The target was a DUF4283 domain-containing protein from Buddleja alternifolia: MRVLKSNPDFDPKDESPILPIWIKVLGLKPYWFHRQFLFHVASLIGKPLKLDEATTEIANPVMARICVEINILERLQQEIPVQVGDKICTLKIQYEGIS

The starting binder was a nanobody, numbered sequentially along its chain: QVQLVESGGGLVQAGGSLRLSCAVSGRTSSIGVMGWFRQAPGKEREFVAGIRWSGRSSYVADSAKGRFTISRDNAKNSVYLQMDSLKPEDTALYYCAAAPPRSYFGVASPRVYDYWGQGTQVTVSS

Predicted complex (target, then binder):
């Protein structure tokens, strides 16, 4: 949603609720900072579009920044459980420009 | 093939507890993750909890965190959902589901689960 504040004038028919949104993914292990895995995680949220180039340049990144096409009228998940190897890991998701 | 049979549902007053069981039969080597999902009337199916078949790692959804516990009994090929401090909002048909082993996948996505039980009804009265 372009506006998440209390705005009663919003009309979904005037604008598509599907928007490119940057997300921050936290809780990643260092070995997981490669495009194939990051795009898979993003695909659990929406349609992955691109990685922030700075994400791939940092030797010890603490989060990944990914552009994802998201329907902002749907409930936005703040945590995503992902099975990797013999573990279920919890990834935290922060949505830029929303809230 | 894998077959899943849920049991343990029923009627309970708010604040009460239930323990759901999922009996697993068939080719258990085809199982990577077991999940519990629930569906209330008029709502979409919602992930509740998941556990690795090994039993070593699990996750409980935020709506149930601190109240529900998922566990596995290796000897009986069973998965359990212990539900404590039940609320009327927990009223739903509860499904056990199994997903095959894969390198990685989203545990809360129903589409990754190939096998589903028939469900067991949980009703929490206020």
């Amino acid at each position: 949603m372009r506006v998440l504040k209390s705005n009663p004038d919003f009309d979904p028919k005037d604008e598509s609720p599907i928007l490119p949104i940057w997300i921050k993914v936290l809780g990643l292990k260092p070995y997981w900072f490669h495009r194939q895995f990051l795009f898979h995680v993003a695909s659990l949220i929406g349609k992955p579009l691109k990685l922030d180039e700075a994400t791939t340049e940092i030797a010890n990144p603490v989060m990944a920044r990914i552009c994802v096409e998201i329907n902002i009228l749907e409930r936005l998940q703040q945590e995503i459980p992902v099975q990797v190897g013999d573990k279920i890991c919890t990834l935290k998701i922060q949505y830029e420009g929303i809230s | 093939q894998v077959q899943l049979v849920e049991s343990g549902g029923g009627l309970v007053q708010a604040g009460g507890s239930l323990r759901l069981s999922c009996a697993v039969s068939g080719r258990t080597s085809s199982i990577g993750v077991m999940g519990w999902f629930r569906q209330a009337p008029g709502k979409e199916r919602e992930f509740v909890a998941g556990i690795r078949w090994s039993g070593r790692s699990s996750y409980v959804a935020d709506s149930a965190k601190g109240r529900f516990t998922i566990s596995r009994d290796n000897a009986k090929n069973s998965v359990y959902l212990q539900m404590d401090s039940l609320k009327p909002e927990d009223t739903a048909l509860y499904y056990c589901a199994a997903a095959p082993p894969r390198s990685y996948f989203g545990v809360a996505s129903p589409r990754v689960y190939d096998y589903w039980g028939q469900g067991t009804q949980v009703t929490v009265s206020s």

All structures and outcomes here were predicted computationally, and none has been tested by experiment.

The first variant, F105→I in the binder's CDR3, scored level with the starting design, which remained the incumbent. Both residues lay against target Q83 and shared a main-chain hydrogen bond with it, an interaction that needs no aromatic ring.

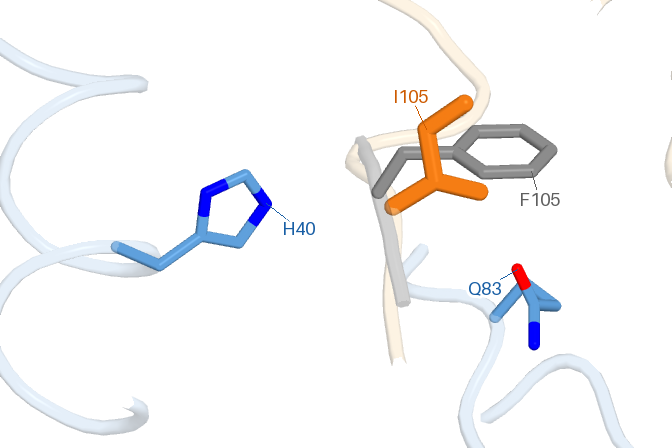
F105→I near target H40 and Q83, with the old side chain gray, the new one orange and target residues blue. Only one of the repeated predictions is pictured each time, with dashes for its possible hydrogen bonds; a bond that most other predictions lack is treated as absent in the text.

R52→S in CDR2 was predicted to strengthen binding and was kept. Arginine had rested on target D86, K87 and I88 and formed a salt bridge with D86, whereas serine only grazed that region. Binder Y59 gained contact with target E79, but the contacts did not clearly explain the improvement.

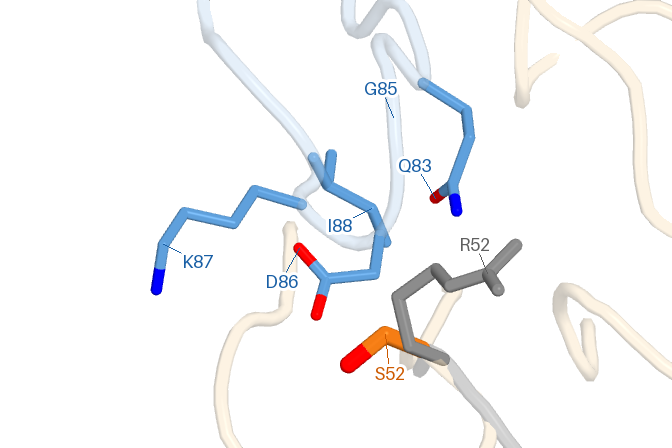
R52→S beside target D86, K87 and I88.

S58→F + G106→I scored above the incumbent and replaced it. Position 58 in CDR2 merely brushed target I88 with either side chain. In CDR3, isoleucine reached the helix residues F37, H40 and V41 of the target, where glycine had offered little, and binder Y104 shifted from target H40 toward Y31 and W32. Covering this largely hydrophobic patch was a plausible benefit, although neither mutation was tested alone.

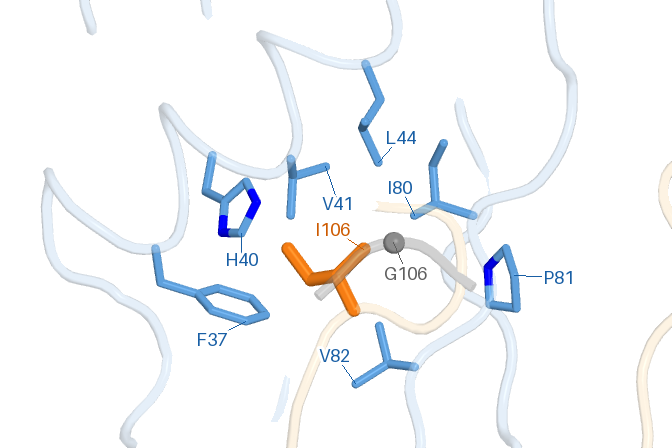
G106→I among target F37, H40, V41 and L44.

With V33→L + F105→I, predicted affinity increased, and both mutations were carried forward. Each position still leaned on target Q83, which gained a hydrogen bond from the backbone of binder G32 in CDR1, while binder S103 lost its main-chain bond to target G85. Since F105→I had been neutral earlier, the larger leucine, or the pair together, may have fitted better around Q83.

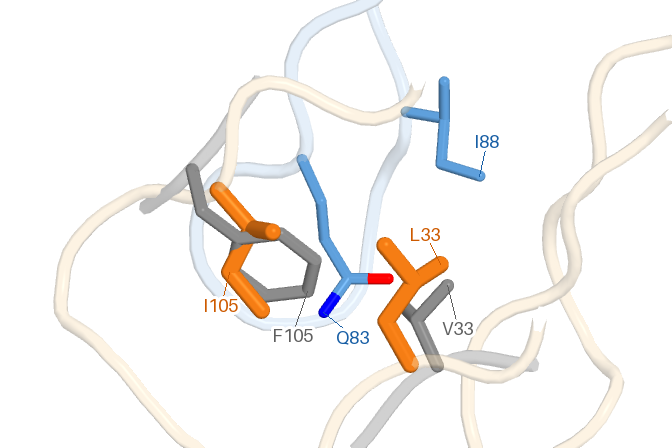
V33→L + F105→I with target Q83 and I88.

I105→F + V112→S was strongly disfavored by the calculation. Phenylalanine preserved the interactions with target Q83, and serine gave up only a glancing contact between CDR3 and target H40. Such small differences did not account for so large a decline.

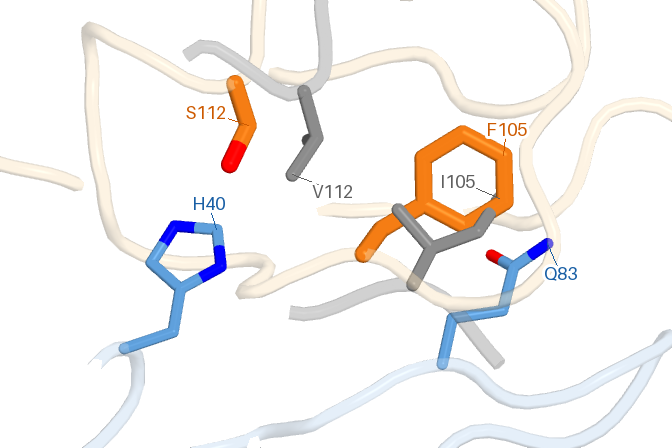
I105→F + V112→S with target H40 and Q83.

S103→E was predicted to weaken binding. Like serine, glutamate only skirted target Q83, V84 and G85, but its CDR3 neighbors rearranged: binder I106 left target F37 and H40, while binder Y104 moved onto H40 and V82. The cost may therefore have been indirect, arising from how the loop sat.

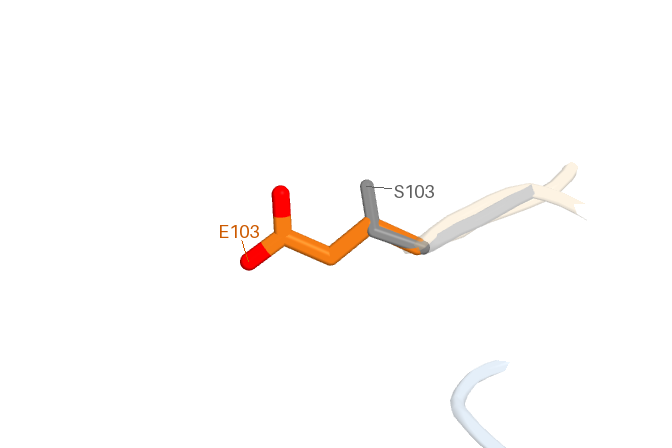
S103→E, with the old binder overlaid on the new pose and no target residue close enough to draw.

F58→S + S103→E also scored below the incumbent. Position 58 remained marginal to target I88, and binder Y104 again displaced I106 from target H40. The resemblance to S103→E alone suggested that glutamate was sufficient to cause the loss.

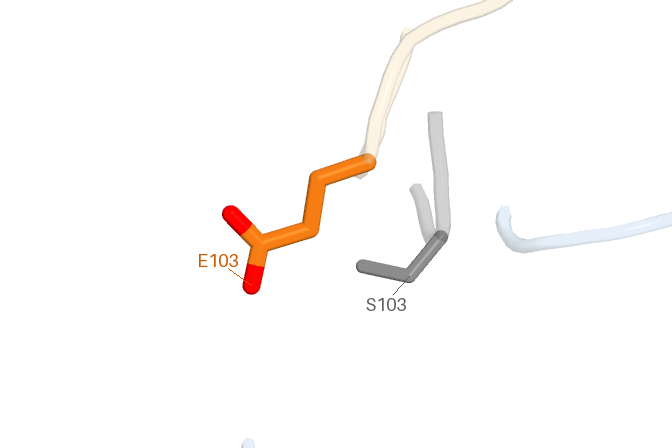
S103→E in the double mutant, with no target residue near enough to show.

Predicted affinity decreased with R111→Y in CDR3. Arginine had lain against target H40 and hydrogen-bonded to both H40 and S43, but tyrosine found no lasting contact, and binder S109 lost its own bond to H40. A rigid ring apparently could not replace a long, flexible hydrogen-bond donor beside this helix.

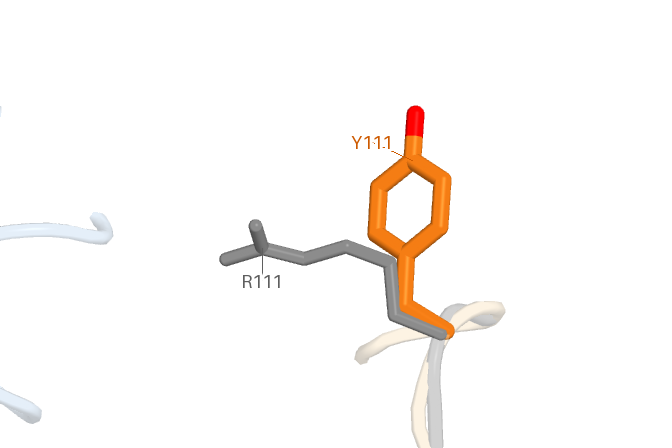
R111→Y, with the old binder superimposed on the new pose and no target residue within drawing range.

Y59→H + V107→T left predicted affinity about unchanged and was not adopted. Histidine kept contact with target P81 but lost E79 and T90. Threonine retained the main-chain bond to P81 and exchanged packing against target V82, Q83 and I88 for a hydrogen bond to the Q83 backbone. That bond, with a new contact between binder F47 and P81, may have offset the losses.

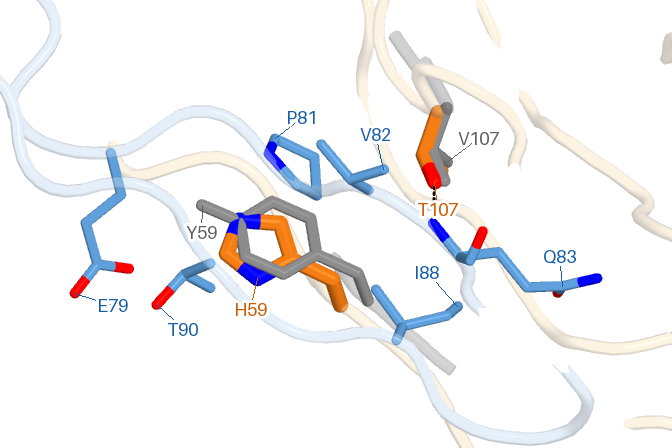
Y59→H + V107→T against target E79, P81, Q83, I88 and T90.

S52→T + S109→N was predicted to diminish binding sharply. In the incumbent, binder S52 hydrogen-bonded to target D86; threonine instead pressed against Q83 and I88. In CDR3, asparagine kept the bond to target H40 and the contact with L44 but no longer nestled against H40. Both sites may have little room for anything larger than serine, though their effects could not be separated.

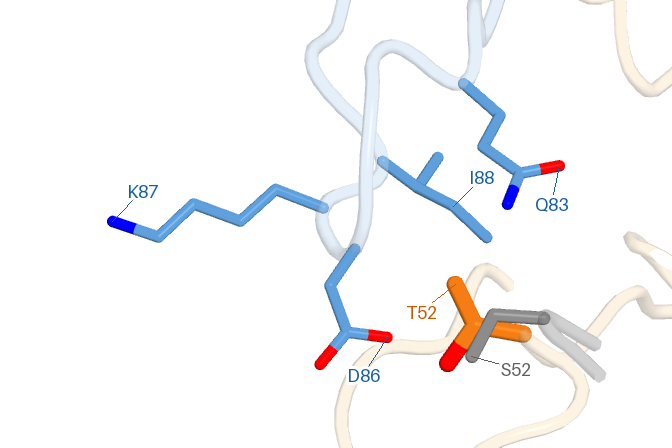
S52→T near target Q83, D86 and I88.

The calculation disfavored R56→K in CDR2. Arginine had formed a salt bridge with target D86, which lysine scarcely reached. Positive charge alone seemed insufficient, perhaps because the pairing required the length and geometry that arginine provides.

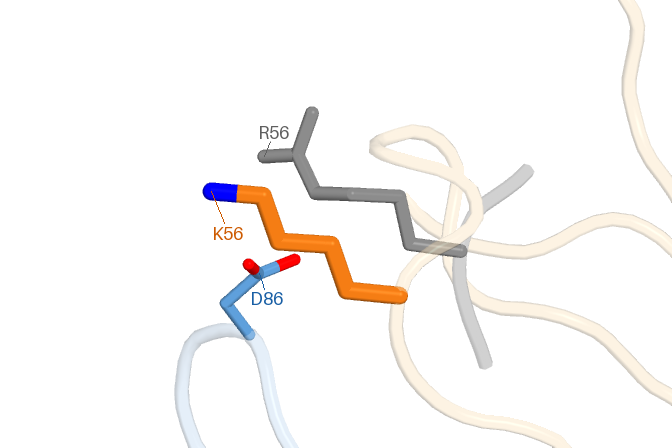
R56→K facing target D86.

R56→S + I106→L scored below the incumbent. Serine replaced the salt bridge to target D86 with hydrogen bonds. Leucine stayed on target H40 but traded F37 for L44 and V82, and binder S109 lost its hold on H40. Either the missing charge pair or the altered packing could have been responsible.

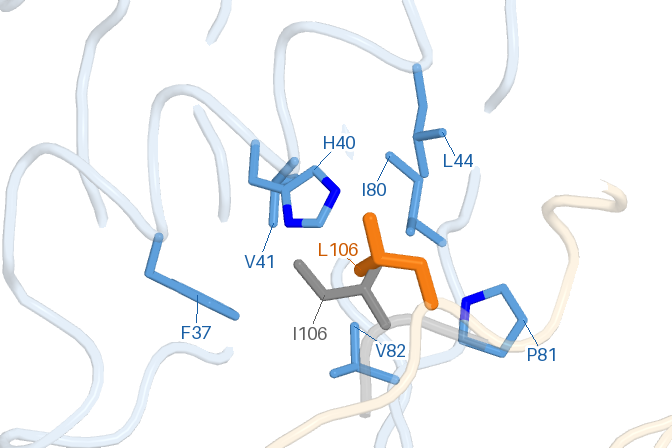
I106→L amid target F37, H40, L44 and V82.

R56→E was predicted to weaken binding. It placed a negative charge near target D86, turning attraction into likely repulsion, and binder I106 also slipped from target F37 and H40. Every replacement tried at position 56 lost the salt bridge, supporting the inference that it mattered.

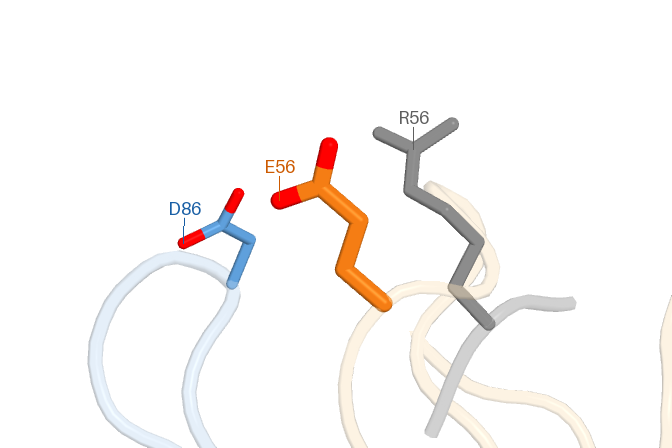
R56→E next to target D86.

I105→E made little difference to the calculation, and the incumbent stood. Glutamate no longer packed against target Q83 but kept the main-chain bond, while binder S103 regained its bond to target G85. Position 105 thus appeared to contribute mainly through its backbone.

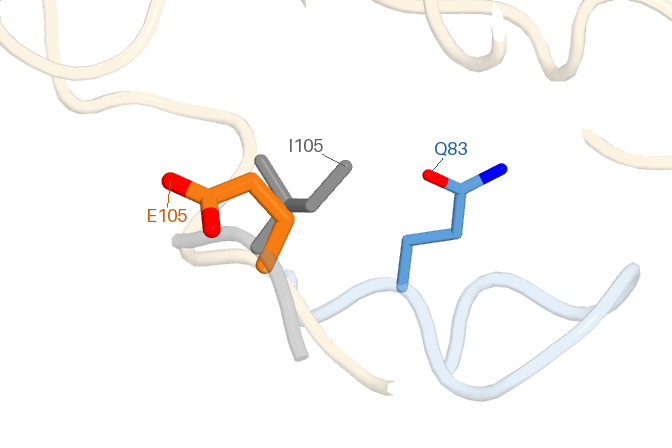
I105→E alongside target Q83.

For I106→L + V112→I, predicted affinity decreased steeply. Leucine again abandoned target F37, despite touching V41, L44 and V82, and binder S109 again disengaged from target H40. Isoleucine at 112 had no persistent target contact. Both variants that altered V112 fared very poorly, hinting at a role in supporting CDR3, but neither isolated it.

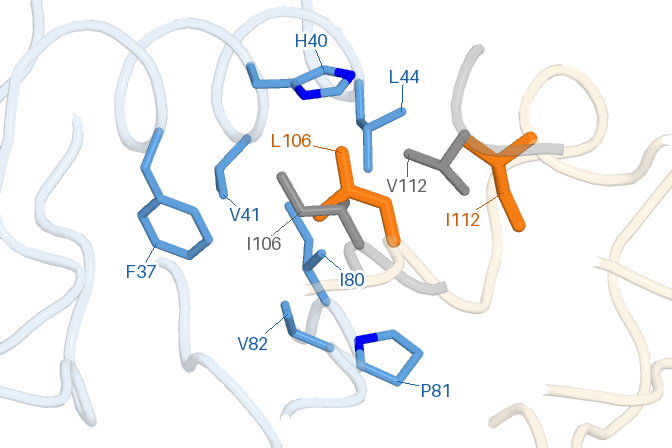
I106→L + V112→I with target F37, H40, V41, L44 and V82.

S57→H + Y59→L in CDR2 scored far below the incumbent. Histidine gained hydrogen bonds to target D86 but lost the one to the I88 backbone. Leucine touched target P81 and I88 while surrendering E79 and T90, and binder V107 lost contact with I88. Because Y59 had been replaced without a net penalty in another pair, the disturbance around I88 was a possible cause.

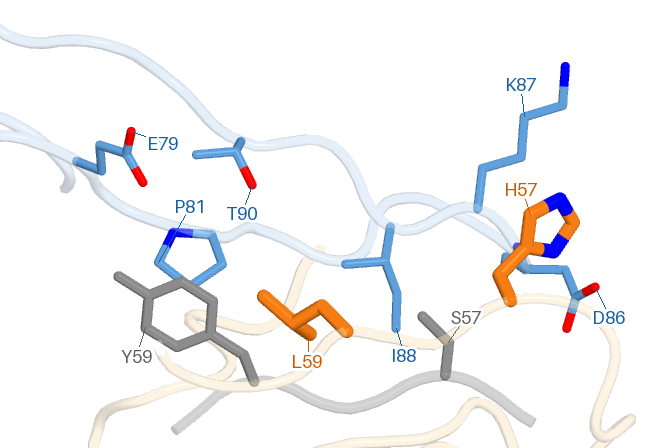
S57→H + Y59→L across target E79, P81, D86, I88 and T90.

The best design carried V33→L + R52→S + S58→F + F105→I + G106→I and scored far above the start, with a confidently predicted interface: QVQLVESGGGLVQAGGSLRLSCAVSGRTSSIGLMGWFRQAPGKEREFVAGISWSGRSFYVADSAKGRFTISRDNAKNSVYLQMDSLKPEDTALYYCAAAPPRSYIIVASPRVYDYWGQGTQVTVSS

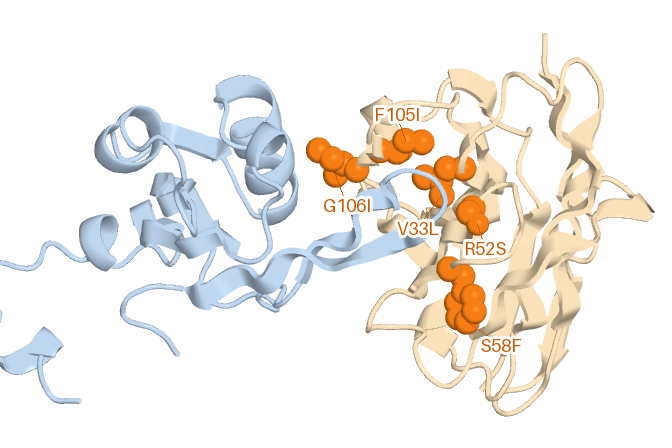
The final complex, with the target pale blue, the binder pale orange and the mutated side chains as orange spheres.

The predictions favored a binder whose CDR3 engaged both a strand and a helical surface of the target. Along the strand, binder positions 105 and 107 supplied main-chain bonds to target Q83 and P81 and tolerated some side-chain variation, with binder G32 and L33 also meeting Q83. On the helical surface, the preferred arrangement placed binder Y104 on target W32 and F37, a branched hydrophobic I106 on F37 and H40, and the polar S109 and R111 within bonding reach of H40.

In CDR2, the calculation favored a small serine at 52 and arginine at 56 for target D86. Binder S57 bonded to the backbone of target I88, while binder Y59 and framework K65 met target E79. Changes to avoid were glutamate at 103, tyrosine at 111 and replacement of R56. Paired mutations gave less certain warnings against leucine at 106, bulkier substitutes for the serines at 52, 57 and 109, and altering V112, despite its slight contact with the target.